The target is a DUF6894 family protein from Sphingomonas.

Target sequence: MAIFFTHIMTANGLIADPEGQHFPTLEDACAATEVSARHLVADAIRNGENRVTLEFQIEDKFGVRLAILPVDAKITGGNCIPTK

Starting minibinder sequence: SEAEKISRKVKAAAERFAELKKPAEEAVERGETGMIPAMKDLMLDMFAIRMPGKVLLKLSKNPKDREQYKKDLKEVKELYDQAFEILMKLMAN

The two are predicted to dock like this:
């Protein structure tokens, strides 16, 4: 088990995770991050965004990058096309 | 509001943990591992509250909402840490 620091790089800057979170393994931290990413995307789309671009950055306690999860999700088109 | 949604999720997670805590601690005592999936699922949901909550806190300009986010994020991390302690004992069985 270990403590992992999961930072989120967004268009508006880095959202640091100074407290970290314990997981049994890196694989567990990655799985939890994937779930969190889906929630973030879903929330953003419900709030009217047509595209979400961000990157989760998982580090150990020494600041060593262990994994990343890049997220680039979009609704293509997204608008009704009126017909006559 | 978004702050109310986070608060409701944290409350629901707290209630789920309250329901699971005693059975999970009893499972530790008996050397049983059947509670591991439920504990992991709860902890995943807690992490899935904390990460979006941090984004919402960073973007929020409403002082009342910001205070509520900070309170809720602290609570869900504390609940997570308690659940993690139990999970490690279950996995050590």
């Amino acid at each position: 088990m270990a403590i992992f620091f999961t930072h989120i790089m967004t268009a508006n800057g880095l959202i640091a995770d100074p407290e970290g979170q314990h997981f049994p393994t890196l694989e567990d931290a990655c799985a939890a991050t994937e779930v969190s990413a889906r929630h973030l995307v879903a929330d953003a789309i419900r709030n009217g965004e047509n595209r979400v671009t961000l990157e989760f950055q998982i580090e150990d306690k020494f600041g060593v990058r262990l994994a990343i999860l890049p997220v680039d999700a979009k609704i293509t088109g997204g608008n009704c096309i009126p017909t006559k | 509001s978004e702050a109310e949604k986070i608060s409701r999720k944290v409350k629901a997670a707290a209630e789920r943990f309250a329901e699971l805590k005693k059975p999970a601690e009893e499972a530790v005592e008996r050397g049983e591992t059947g509670m591991i999936p439920a504990m992991k699922d709860l902890m995943l949901d807690m992490f899935a509250i904390r990460m979006p909550g941090k984004v919402l806190l960073k973007l929020s300009k409403n002082p009342k909402d910001r205070e509520q986010y900070k309170k809720d994020l602290k609570e869900v991390k504390e609940l997570y840490d308690q659940a993690f302690e139990i999970l490690m004992k279950l996995m050590a069985n």

All structures and binding effects here were computed, not measured, and may be mistaken.

## Mutant 1: F84→K

F84→K, in the binder's third helix, was predicted to be strongly deleterious. The phenylalanine had rested against target M1, H22, F23 and P24, whereas the lysine mutant could not be placed reliably. A charged, flexible chain probably made a poor substitute for a ring on this largely nonpolar patch. The starting design remained the reference.

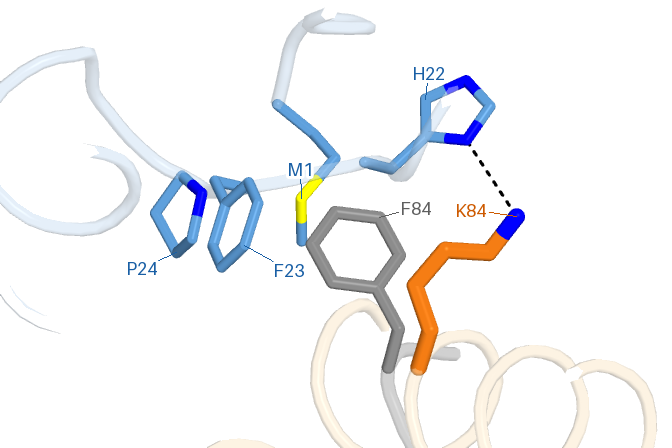
F84→K beside target M1, H22, F23 and P24, with the old side chain gray, the new one orange and target residues blue. In every panel, a dashed line is a polar contact in that particular model; a bond that most other predictions lack is treated as absent in the text.

## Mutant 2: F47→M

The modelled interaction got weaker with F47→M, in the binder's second helix. Methionine still reached target Q21, F23 and A32, and its backbone hydrogen-bonded to S36, but the ring's packing against T6 and S36 was gone. Binder K54 also let go of target I15 and A16, so the cost may have spread beyond the replaced residue.

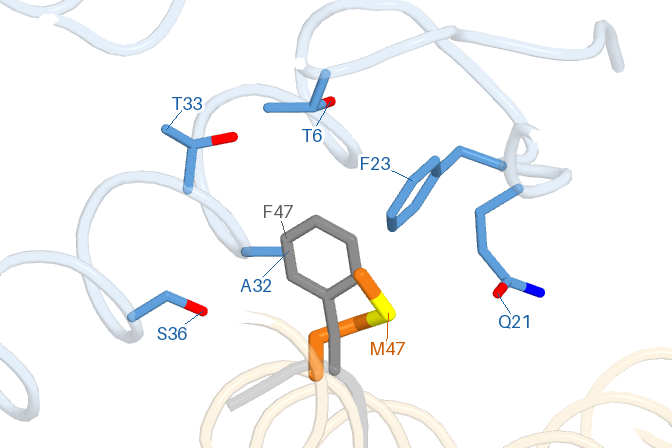
F47→M among target T6, Q21, F23, A32 and S36.

## Mutant 3: K40→N and V55→I

Together, K40→N and V55→I in the second helix were computed to be unfavorable. Asparagine gave up the salt bridge to target D28, while isoleucine kept valine's contacts with target I15 and L40 and added I8. The extra nonpolar contact apparently did not offset the losses, though neither replacement was tested alone.

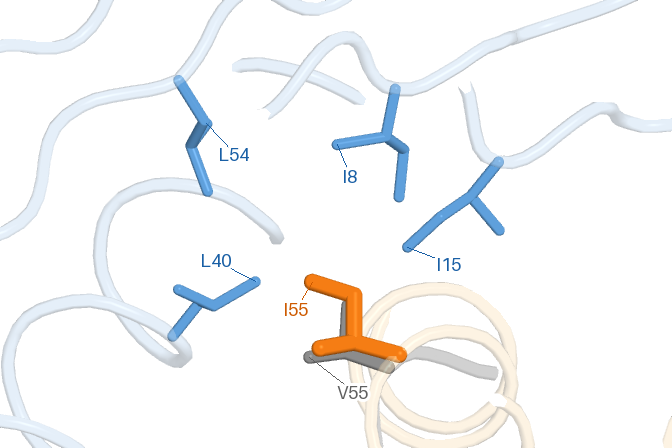
V55→I beside target I8, I15 and L40.

## Mutant 4: K54→R

K54→R, in the second helix, was predicted to be neutral. Lysine had lain against target I15, with a salt bridge to D17 and a hydrogen bond to the A16 backbone. Arginine bonded to the target backbone at T6, I15 and A16 and leaned on D17 without the salt bridge. The exchange seemed an even one, and the reference kept lysine.

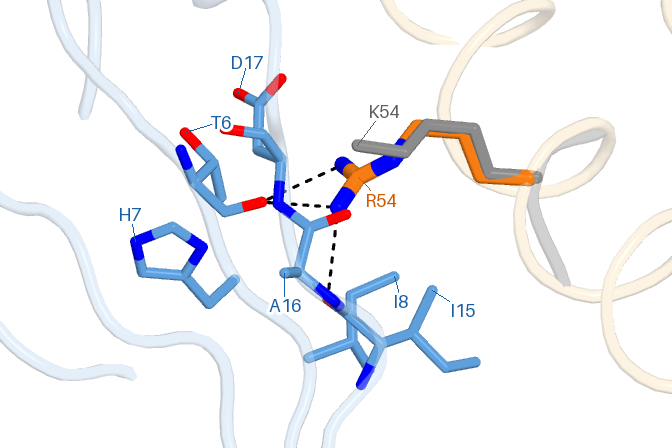
K54→R near target T6, I15, A16 and D17.

## Mutant 5: F47→H and K58→F

Pairing F47→H with K58→F in the second helix brought a predicted gain. Histidine stayed against target F23 and A32 and formed hydrogen bonds with S36 and the A32 backbone. At binder position 58, lysine had met only target I15, while phenylalanine also covered N12 and G13. Binder L59 now reached target N12, and binder K9 paired with target D43. Either the new polar bonds or the broader packing could have been responsible. Both replacements entered the reference.

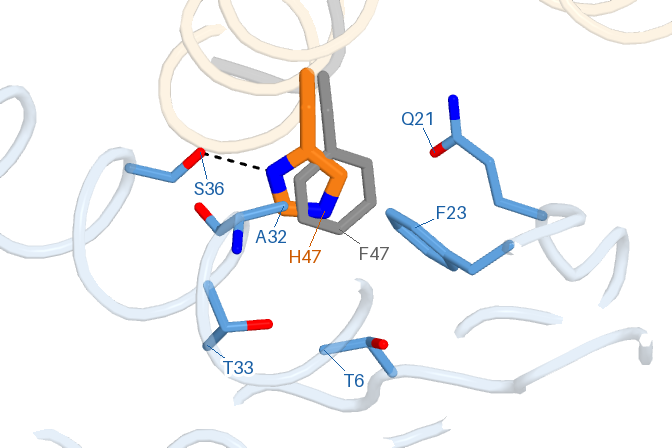
F47→H among target T6, Q21, F23, A32 and S36.

## Mutant 6: K54→R

On the new reference, K54→R was predicted to be beneficial. Arginine again traded the salt bridge with target D17 for hydrogen bonds to the backbone of T6, I15 and A16, and this time it lay against I8 as well as D17. The lysine in this reference had already lost its bond to target A16, which may have left arginine more to add. R54 was carried forward, showing that a replacement's value can depend on its neighbors.

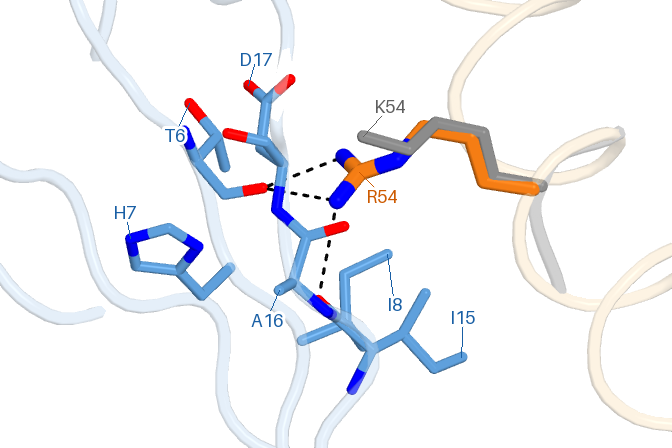
K54→R near target T6, I8, I15, A16 and D17.

## Mutant 7: R54→F

A large predicted loss followed R54→F. The ring sat against target D17 and P18, without arginine's contact with I8 or its bonds to the T6, I15 and A16 backbone. A phenylalanine side chain cannot donate such hydrogen bonds, which likely explained why new contacts from binder K40 and R50 did not compensate.

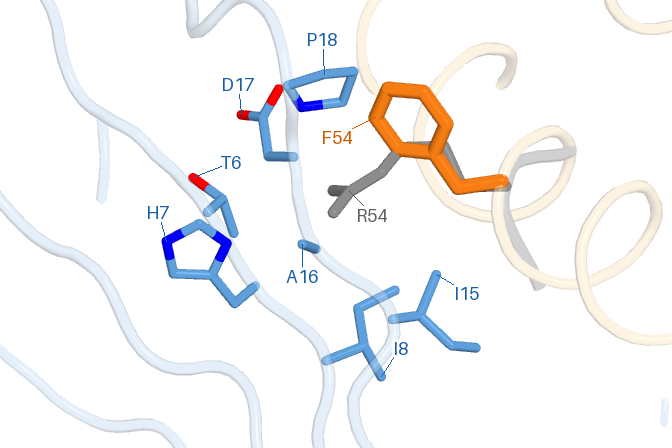
R54→F with target T6, I8, I15, A16, D17 and P18.

## Mutant 8: R54→F and F58→H

The mutant carrying R54→F and F58→H was far inferior by the score. Binder F54 touched only target P18, and H58 held target I15 but not N12 or G13. Binder L59 also left target N12. Since R54→F alone had been very costly, the histidine's share was unclear.

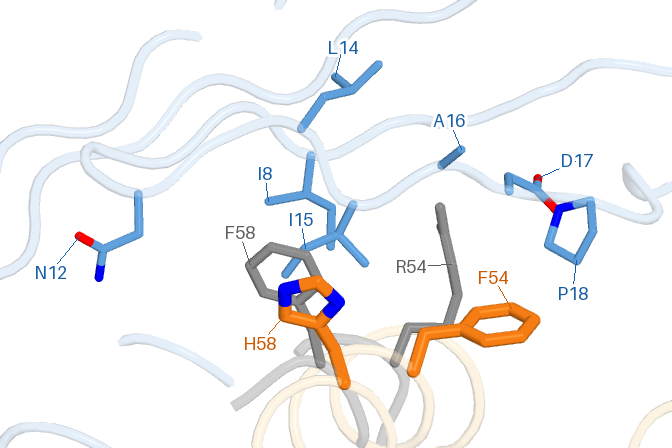
R54→F and F58→H near target N12, I15, A16, D17 and P18.

## Mutant 9: L44→K and K77→E

L44→K in the second helix, with K77→E in the third, was predicted to be deleterious. Leucine had covered target A32, but lysine found no lasting partner. Binder K77 had only grazed the target loop around E19, and glutamate put a negative charge near that acidic residue. Binder R50 also lost its salt bridge to target E19. Lost packing and charge repulsion were both plausible causes.

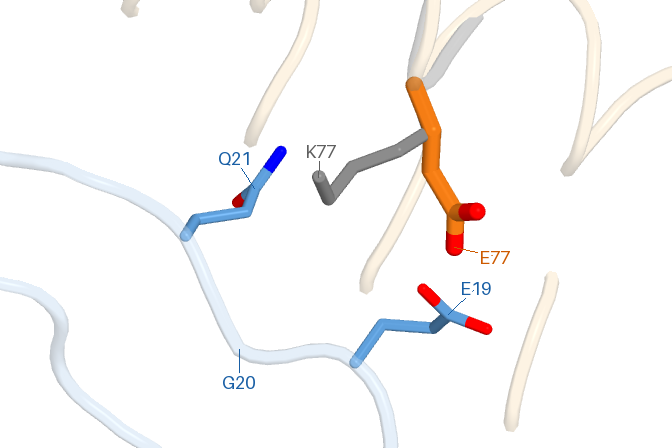
K77→E beside target E19, G20 and Q21.

## Mutant 10: H47→V

H47→V left the modelled interaction essentially unchanged. Valine retained the packing against target F23 and A32 and the bond from its own backbone to S36, but lacked histidine's other hydrogen bonds. Those may have been dispensable, or offset as binder L44 and M51 reached target V35 and T6, respectively. The reference kept histidine.

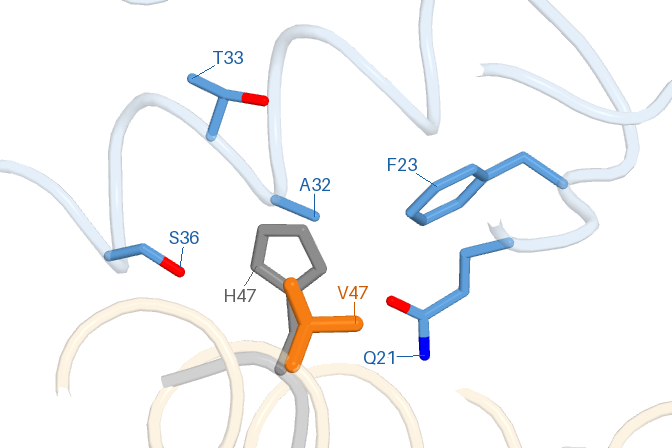
H47→V among target F23, A32 and S36.

## Mutant 11: R54→E

R54→E was computed to be highly unfavorable. Glutamate merely brushed target I15 and made none of arginine's bonds to the target backbone. An acidic side chain has no hydrogen to offer backbone carbonyls, and nearby target D17 probably repelled it as well.

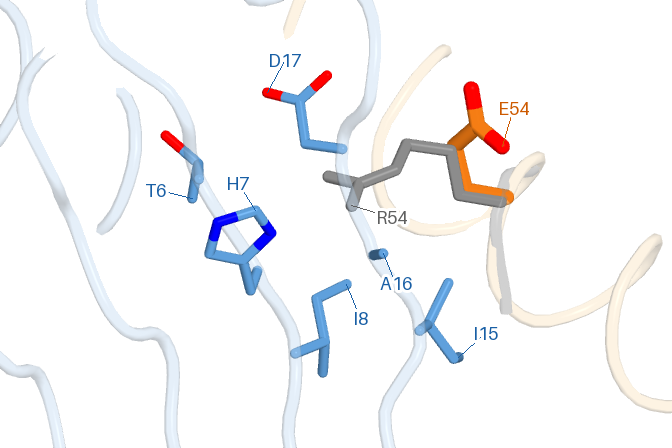
R54→E near target T6, I8, I15, A16 and D17.

## Mutant 12: K40→H and F58→V

With K40→H and F58→V, the modelled interaction weakened. Binder K40 had been only marginally in contact with target D28, and histidine made no stable contact. Valine kept target I15 but fell short of N12 and G13, and binder L59 lost target N12 too. The smaller footprint at position 58 was the likelier cause, although it was not isolated.

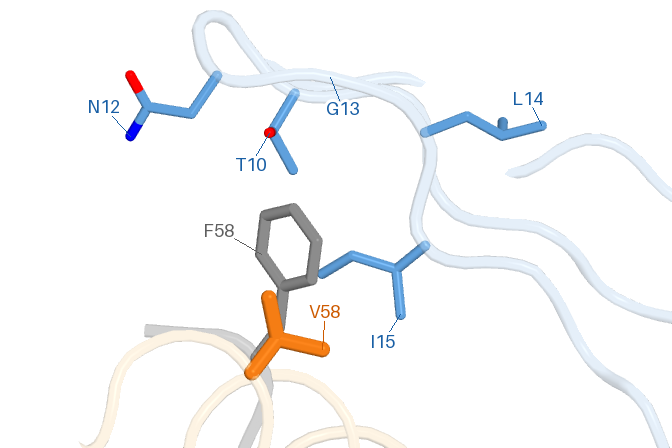
F58→V beside target N12, G13 and I15.

## Mutant 13: A48→P

A48→P, in the second helix, produced a predicted loss. Alanine had touched target H39 and hydrogen-bonded through its backbone to S36. Proline contacted target V35, S36 and H39 but lacked that bond. It has no amide hydrogen and tends to distort helices, which might also explain why binder R50 lost its salt bridge to target E19.

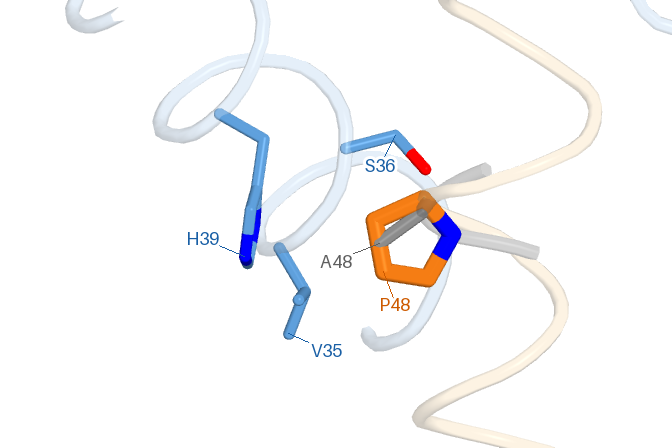
A48→P beside target V35, S36 and H39.

## Mutant 14: R54→F and M91→Q

Combining R54→F with the third-helix replacement M91→Q was predicted to be severely deleterious. Phenylalanine again lay against target D17 and P18 with no bonds to the backbone, and glutamine kept little of methionine's contact with target P24. The change at binder position 54 could have accounted for the result by itself.

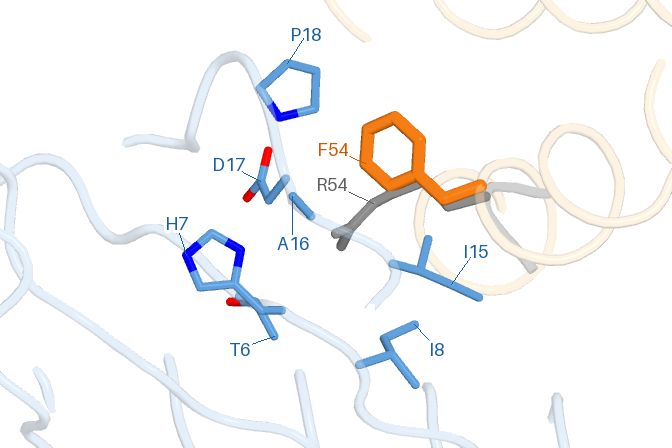
R54→F with target T6, I15, A16, D17 and P18.

## Mutant 15: H47→Y and Y80→R

The modelled interaction became much weaker with H47→Y and Y80→R. Binder Y47 lay against target Q21, F23 and A32 and bonded to T6 instead of S36 and A32. In the third helix, R80 preserved tyrosine's contact with target Q21 and its bond to the H22 backbone, and added F23. Binder A48 and R50 lost their hydrogen bonds to target S36 and Q21, respectively. Crowding was possible, but the contacts did not clearly explain so large a loss.

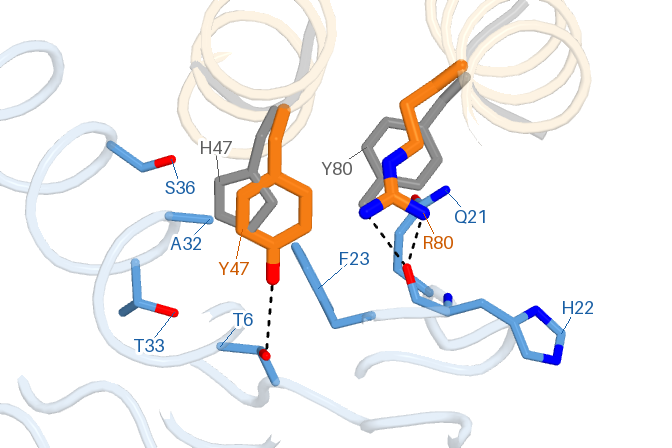
H47→Y and Y80→R among target T6, Q21, H22, F23, A32 and S36.

## Mutant 16: F84→H

By the score, F84→H was inferior to the reference. Histidine retained target H22 but not M1, F23 or P24, and binder M88 also slipped off target P24. Along with the earlier lysine mutant, this suggested that the patch preferred a large nonpolar side chain.

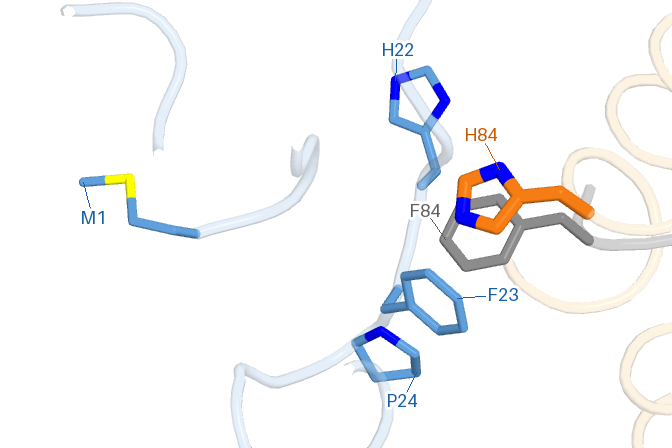
F84→H beside target M1, H22, F23 and P24.

## Mutant 17: H47→S and R50→M

H47→S and R50→M, both in the second helix, were jointly computed to be unfavorable. Serine hydrogen-bonded to target Q21 but no longer covered F23 and A32. Methionine rested on target Q21, forfeiting arginine's hydrogen bond there and its salt bridges to D17 and E19. Either the lost packing or the lost charge pairing could have mattered.

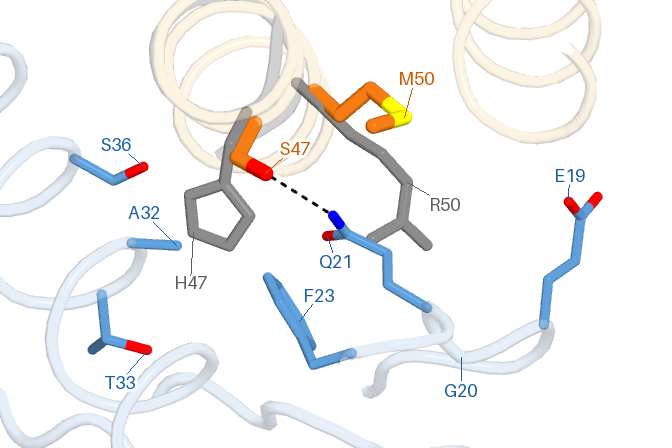
H47→S and R50→M near target E19, Q21, F23, A32 and S36.

## Mutant 18: P52→K and L87→Y

P52→K in the second helix, with L87→Y in the third, was computed to be favorable. Lysine kept proline's contact with target L40 and formed a salt bridge to D43, which binder K9 relinquished. Binder M51 gained target I8, and binder F58 gained target L14. Tyrosine, like the leucine before it, scarcely reached target P24. The contacts pointed toward K52, perhaps helped by removing a proline from the helix, but the two effects were not separated. Both replacements joined the reference.

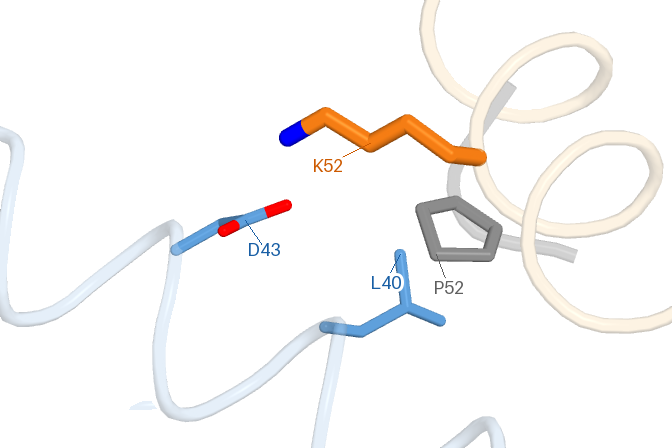
P52→K beside target L40 and D43.

## Mutant 19: M88→Y

M88→Y, in the third helix, gave neither a predicted gain nor a loss. Tyrosine covered target M1 and P24 as methionine had, and added a hydrogen bond to the M1 backbone. That bond may have been worth little more than one to water. The reference kept methionine.

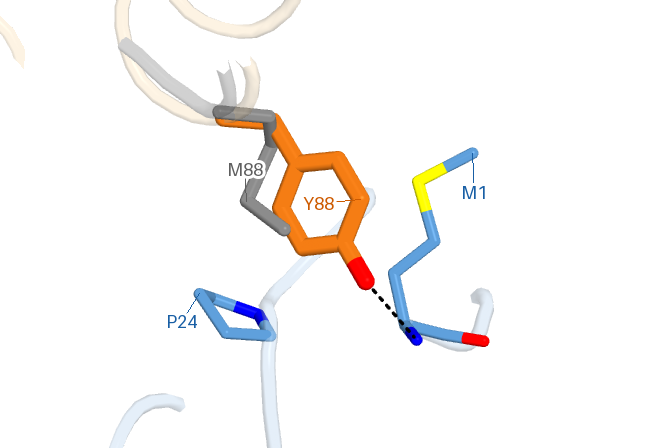
M88→Y beside target M1 and P24.

## The resulting design

Mutant 18 was the best design overall and far superior to the start by the score. It carried F47→H, P52→K, K54→R, K58→F and L87→Y.

Final sequence: SEAEKISRKVKAAAERFAELKKPAEEAVERGETGMIPAMKDLMLDMHAIRMKGRVLLFLSKNPKDREQYKKDLKEVKELYDQAFEIYMKLMAN

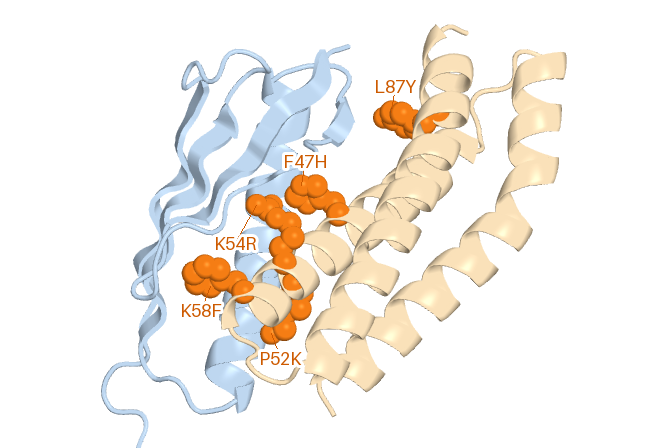
The whole final complex, with the target pale blue, the binder pale orange and side chains that differ from the start as orange spheres.

## What the predictions favored

The binder's second helix carried most of the modelled interface. The clearest preference was at position 54, for a positively charged hydrogen-bond donor facing the target backbone at T6, I15 and A16. Arginine surpassed lysine there once H47 and F58 were present. On evidence from paired replacements, the predictions also favored phenylalanine at 58 across target N12 to I15, lysine at 52 beside target L40 and D43, and arginine at 50 near target D17. At binder position 47, histidine and valine served about equally against target F23 and A32. Binder L44, A48, M51 and V55 supplied the surrounding nonpolar contacts.

On the third helix, the predictions favored phenylalanine at 84 against target M1, H22, F23 and P24. It was flanked by binder Y80 and by position 88, which accepted methionine or tyrosine.

The single replacements argued against phenylalanine or glutamate at binder position 54, lysine or histidine at 84, methionine at 47 and proline at 48. Less certainly, the paired ones argued against a smaller residue at 58, lysine at 44 with an acid at 77 near target E19, and tyrosine at 47 combined with arginine at 80.